User: An arginine in the phosphate-binding pocket of acylphosphatase is the landmark of this site. The target is acylphosphatase from Bilateria: MSATKSVSVDFEIFGKVQGVFFRKYTQKRALNLGLGGFVMNTSKGTVVGRIEGEQKKVKDMKQWLEKTGSPKSRIDRAVFSEEKPMTQASASGNKEQKVALSKR

The starting design is a 74-residue minibinder: DNESEEERERRRRFYWAFYQYLEMEGDPINNDELYRLNQYARRGDLDRFDRELRRLLRRPAFRRVFEEFLRLIQ

The two are predicted to dock like this:
């Protein structure tokens, strides 16, 4: 059927990643790549979330989270779950091209 | 008693929510200021958070953002 894969991956980013607009830049990049998901701060000082979408774009997003981040961030470690396949219903979310801010 | 543990926890949650709102809003606050608020919130240093907040509220642009946040959380 389709050759294009959509995947979902969870992440946690360690370092100087709060207080540096990390969530704002993450949302911006994910929107530019056409990815969905969420991003949130933890009380222990990390940033966690999920990125969902085309596998090639998810791979791009993972590299950005691991190597770049926001301008004032320092990324000490990035942890990713295994990528899992997605159905189109799961990938749509309501806004396919947004990384939503979770109340979690 | 003036501040019970329950009231302190509500204040902590309020500051954490406001900090997160600021982080997404961006510019009335610079990186150093945002980072300090993060550290105070994560460490539960509510008195330093409050002192910094009062200092920042002297800026009209910051006060406008704070007032908008208050309207959003009702």
């Amino acid at each position: 059927m389709s050759a294009t894969k959509s995947v979902s991956v969870d992440f946690e980013i360690f370092g100087k990643v709060q207080g540096v607009f990390f969530r704002k830049y993450t949302q911006k990049r994910a929107l530019n790549l056409g990815l969905g998901g969420f991003v949130m701060n933890t009380s222990k000082g990390t940033v966690v979330g999920r990125i969902e979408g085309e596998q090639k774009k998810v791979k791009d997003m993972k590299q950005w989270l691991e190597k770049t981040g926001s301008p004032k961030s320092r990324i000490d470690r990035a942890v990713f779950s295994e990528e899992k396949p997605m159905t189109q219903a799961s990938a749509s979310g309501n806004k396919e091209q947004k990384v939503a801010l979770s109340k979690r | 008693d003036n501040e019970s543990e329950e009231e302190r926890e509500r204040r902590r949650r309020f500051y954490w929510a406001f900090y997160q709102y600021l982080e997404m809003e961006g510019d009335p606050i610079n990186n150093d200021e945002l980072y300090r608020l993060n550290q105070y919130a994560r460490r539960g240093d509510l008195d330093r958070f409050d002192r910094e907040l009062r200092r920042l509220l002297r800026r009209p642009a910051f006060r406008r953002v704070f007032e908008e946040f208050l309207r959003l959380i009702q």

Model: That arginine is the target's R23, on a helix just after the loop running from Q18 to F21. All structures here are computed, so every effect on binding is a prediction rather than a measurement.

User: The first trial swaps E23R in the binder's first helix. What happens?

Model: It is predicted to weaken binding greatly. The binder's E23 forms a salt bridge with target R23, hydrogen-bonds to N41 and the G19 backbone, and rests against F21. The variant has no reliable placement, plausibly because like charges now meet. The starting design stays.

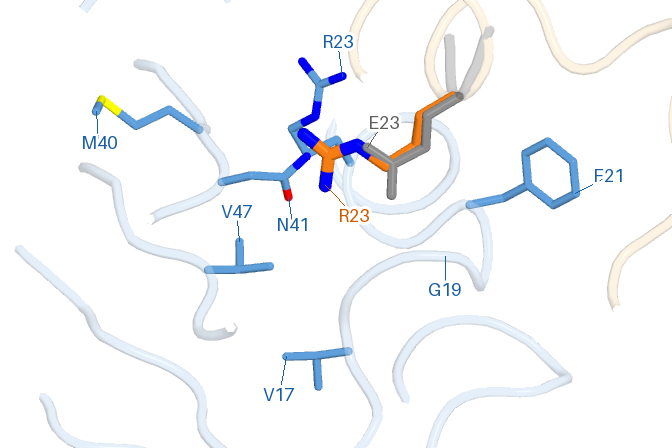
E23R laid onto the earlier pose near target G19, F21, R23 and N41, with the old side chain gray, the new one orange and target residues blue. Each close-up shows one of several predicted models, with close polar atoms joined by dashes; only those that persist from model to model count as bonds in the text.

User: What about R42Y, in the second helix?

Model: Predicted affinity decreases. Binder R42 hydrogen-bonds to the backbone of target K44 and touches G45. A stiffer tyrosine may not reproduce that reach, though the variant's placement is too uncertain to tell. The swap is dropped.

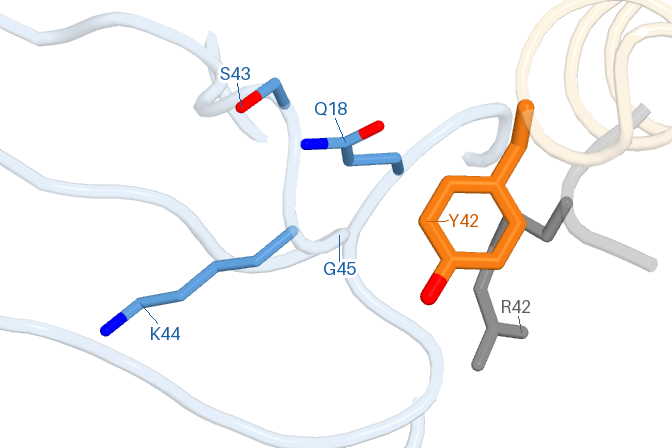
R42Y beside target S43, K44 and G45.

User: And P28G, in a binder loop, together with N38Y in the second helix?

Model: The modelled interface improves greatly. Neither proline nor glycine at 28 keeps contact with the target. Y38 gives up the asparagine's hydrogen bond to target Q18 but lies against both Q18 and G19, where the lack of a side chain may leave room for a ring.

Binder Q20 gains a hydrogen bond to target N41, and E23 gains bonds to the V20 and F21 backbone, while the binder's W16 and R42 lose their contacts. Neither swap can take the credit alone. Both enter the best design so far.

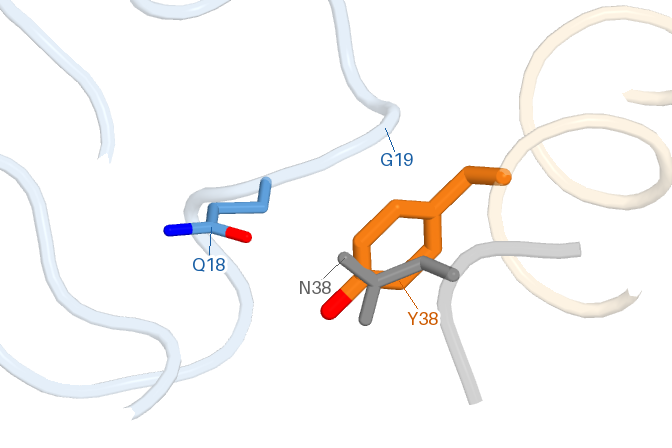
N38Y beside target Q18 and G19.

User: How does Y21T fare, in the first helix?

Model: That design is much less likely to bind, by the model. Binder Y21 only grazes target V99, which hardly explains why the variant cannot be placed reliably. Threonine is a poorer helix former and might unsettle the binder itself. Y21 stays.

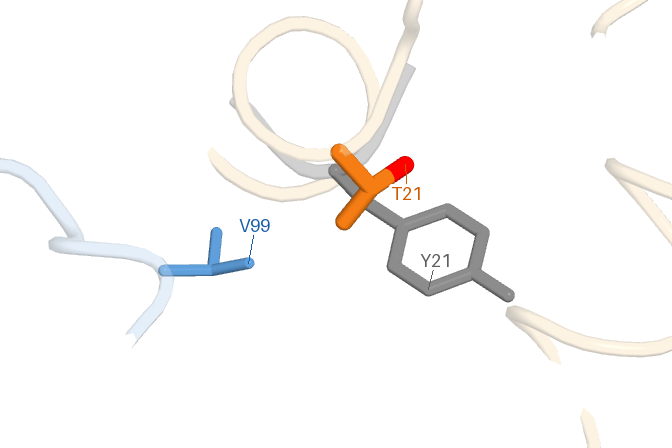
Y21T laid onto the earlier pose near target V99.

User: What if Q20L is paired with Y38F?

Model: Predicted affinity decreases sharply. Binder L20 keeps the backbone hydrogen bond to target R23, but trades glutamine's bond to N41 for contact with L101 and S102. F38 still covers Q18 and G19, while binder E23 loses its bond to the F21 backbone. Both swaps remove polar groups and either could be responsible, so neither is kept.

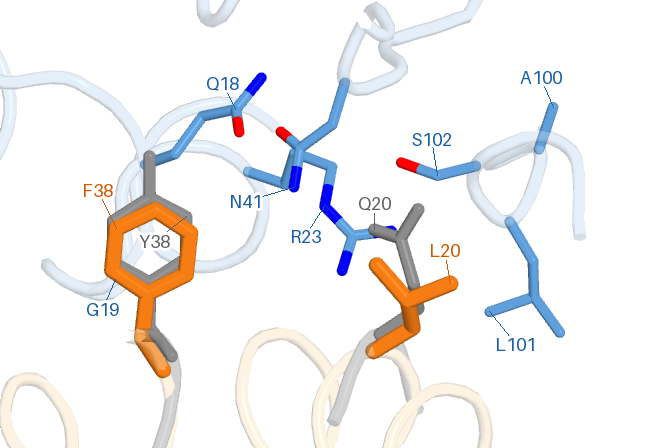
Q20L and Y38F with target Q18, G19, R23, N41, L101 and S102.

User: And N31P with Y38H, both in the second helix?

Model: The modelled interface deteriorates badly. Binder N31 touches target F21 and K72, whereas proline reaches only K72. H38 still meets Q18 and G19. Binder R42 gains a hydrogen bond to the S43 backbone, but E23 loses those to V20 and F21. Proline may shift the helix, or histidine may cover the loop less well. The pair is dropped.

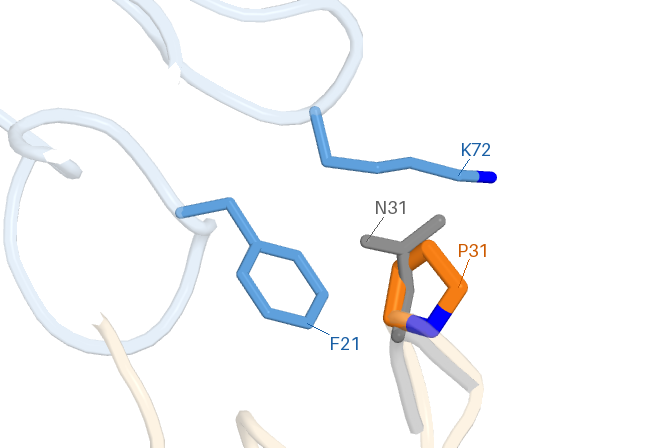
N31P near target F21 and K72.

User: What does E23D with Y38W do?

Model: It is predicted to weaken binding severely, and no dependable arrangement emerges. Aspartate keeps the charge but may be too short to span target R23, N41 and the loop backbone as glutamate does. Tryptophan might also crowd Q18 and G19. The binder keeps E23 and Y38.

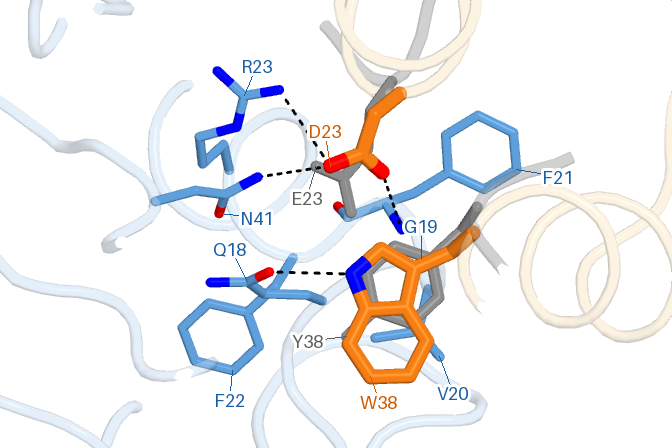
E23D and Y38W with target Q18 through R23 and N41.

User: How about A17R, in the first helix?

Model: The binder is less likely to bind, by the model. Its A17 just brushes target L101, and arginine finds no lasting partner. So small a contact change says little about the cause. A17 stays.

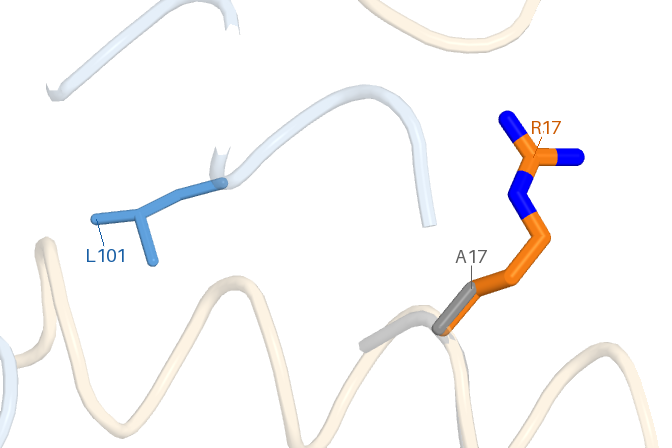
A17R near target L101.

User: What comes of G26D, in a binder loop, plus L34Y in the second helix?

Model: Predicted affinity decreases steeply. The backbone of binder G26 hydrogen-bonds to target K24, and L34 sits against G19, V20 and F21. The variant's position is uncertain. Aspartate could restrict the turn, or tyrosine could push a hydroxyl into a largely nonpolar patch. Neither is carried forward.

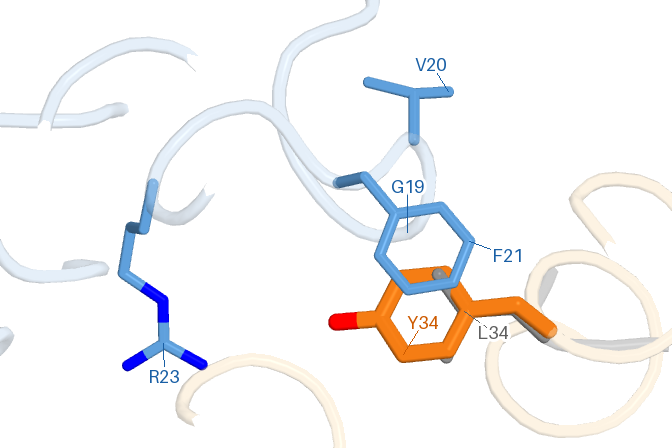
L34Y beside target G19, V20, F21 and R23.

User: And I29D, in that same binder loop, with Y38H?

Model: The modelled interface deteriorates greatly. Binder I29 lightly touches target F21 and Y38 covers Q18 and G19, but the variant has no trustworthy fit. A charge may be unwelcome beside F21. Histidine at 38 has now appeared in two losing pairs, though never alone. Both swaps are discarded.

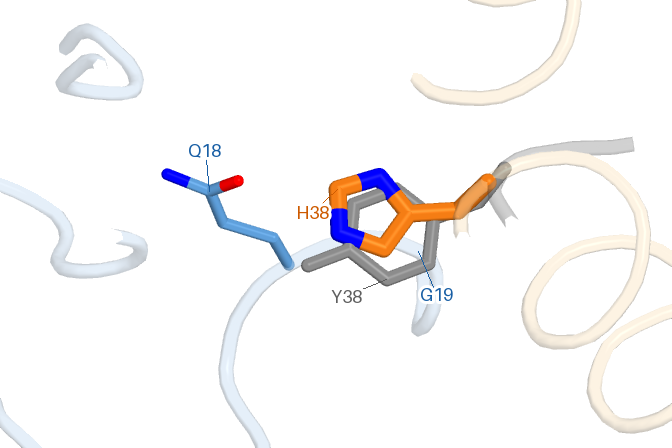
Y38H beside target Q18 and G19.

User: What about E23H with G26E?

Model: This pair is far less likely to bind, by the model, which cannot place it with confidence. Histidine lacks the negative charge that pairs with target R23, and replacing binder G26 could disturb its backbone bond to K24. Their effects cannot be separated, and the best design so far stands.

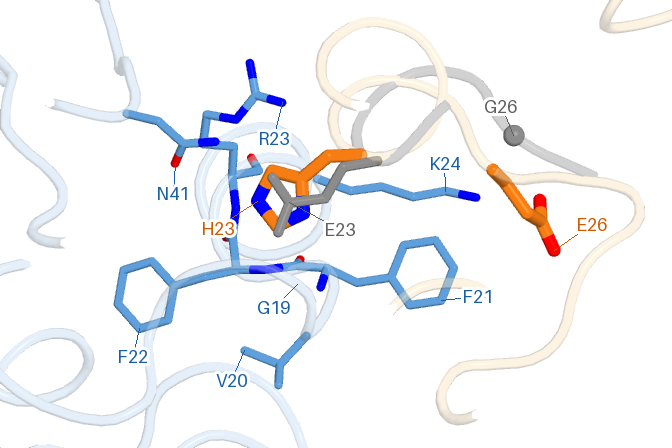
E23H and G26E laid onto the earlier pose near target G19 through K24 and N41.

User: How does L34R do by itself?

Model: It is predicted to weaken binding greatly. Leucine's contacts with target G19, V20 and F21 give way to an unresolved arrangement. A positive charge probably suits neither that nonpolar patch nor nearby target R23. The swap is dropped.

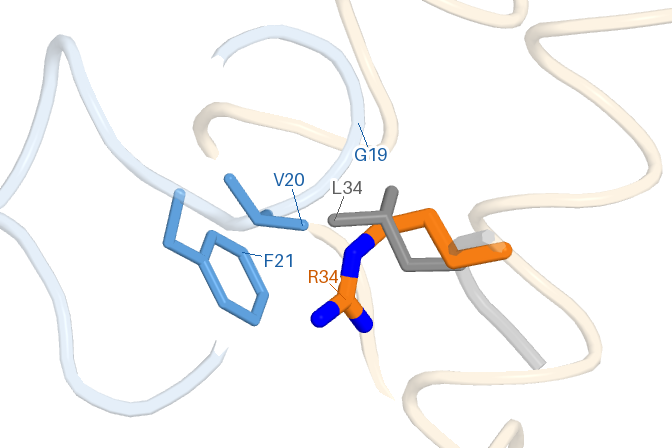
L34R beside target G19, V20 and F21.

User: And L34F with V65A, in the fourth helix?

Model: Predicted affinity increases. Binder F34 touches target G19 and F21 but no longer V20, and position 65 has no lasting target contact either way. Binder E23 moves its hydrogen bonds from the backbone of G19, V20 and F21 to that of F22 and R23, at the start of the target helix. Binder Q20 gains a bond to the R104 backbone.

A nonpolar ring may suit the patch beside F21, though V65A could contribute indirectly. Both join the best design so far.

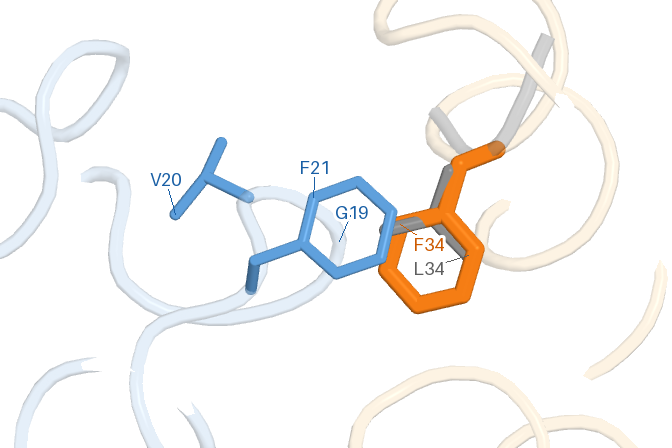
L34F beside target G19, V20 and F21.

User: What happens with Y19L and E23D, both in the first helix?

Model: The modelled interface deteriorates sharply, leaving no convincing placement. Binder Y19 touches target G19 and hydrogen-bonds to its backbone, and leucine has no hydroxyl to offer. Aspartate may again fall short of glutamate's partners. Either could matter, and neither is kept.

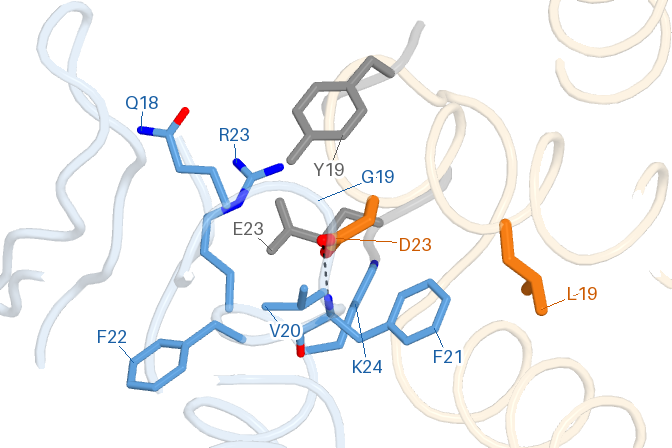
Y19L and E23D with target Q18 through K24.

User: And E23R, now alongside F34 and Y38?

Model: Predicted affinity decreases greatly, as before. Glutamate's salt bridge with target R23 and its bonds to N41 and the helix backbone give way to an uncertain fit. This pocket appears to need a negative charge, so E23 stays.

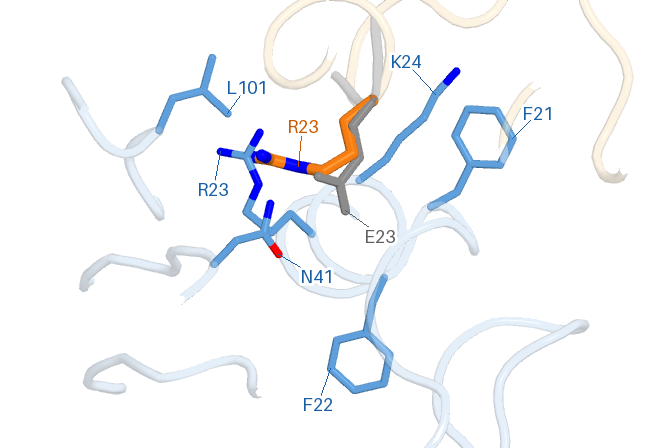
E23R laid onto the earlier pose near target F21, F22, R23 and N41.

User: What about E68R, in the fourth helix?

Model: It is predicted to strengthen binding. Neither side chain keeps contact with the target, while binder Q20 loses its bond to R104 and binder M24 its contact with L101. The contacts do not explain the gain, which may arise within the binder. The swap is kept.

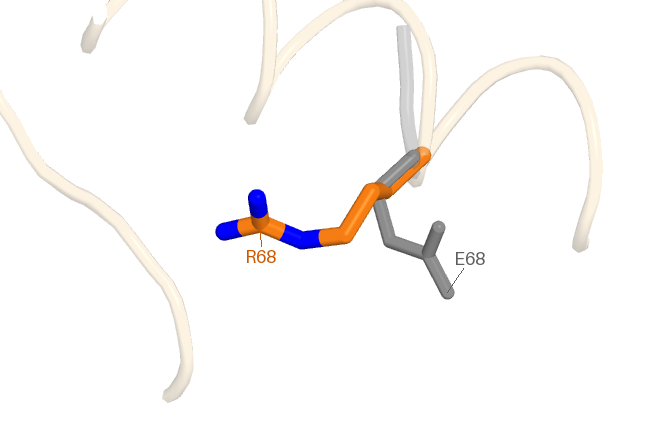
E68R, with no target residue close enough to be drawn.

User: Which design comes out best overall?

Model: The one carrying P28G, L34F, N38Y, V65A and E68R. Its modelled interface is confident and greatly improved over the start: DNESEEERERRRRFYWAFYQYLEMEGDGINNDEFYRLYQYARRGDLDRFDRELRRLLRRPAFRRAFERFLRLIQ

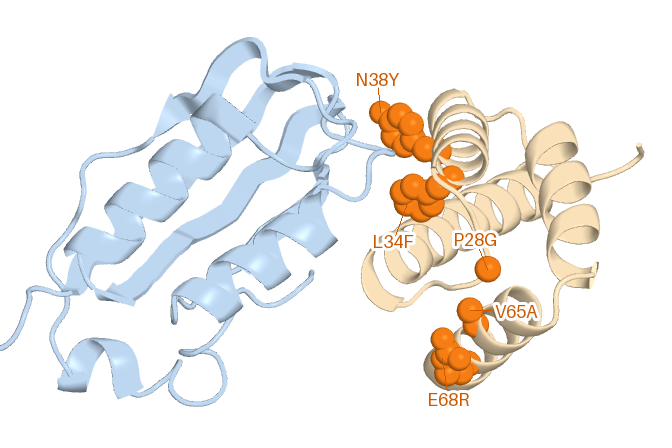
The final complex, with the target pale blue, the binder pale orange and the side chains that differ from the start as orange spheres.

User: So what does this target want from a binder?

Model: Above all, the predictions favor glutamate at binder position 23, pairing with target R23 and hydrogen-bonding to N41 and the adjoining backbone. Beside it, they favor polar side chains: the binder's Q20 bonds to target N41, and its Y19 to the G19 backbone.

They also favor aromatic cover for the target's loop, with binder F34 on G19 and F21, Y35 on K16, G19 and V20, and Y38 on Q18 and G19, now also hydrogen-bonding to Q18. At the edges, binder M24 lies along the target helix, E25 pairs with K103, N31 touches K72, and R42 bonds to the S43 and K44 backbone. Y35, M24 and E25 were never swapped, so their importance is untested.

The predictions disfavor arginine at binder positions 17, 23 and 34, threonine at 21 and tyrosine at 42. Shortening E23, or replacing Y19, Q20, G26, I29, N31 or Y38, also looks risky, though that evidence comes only from paired swaps.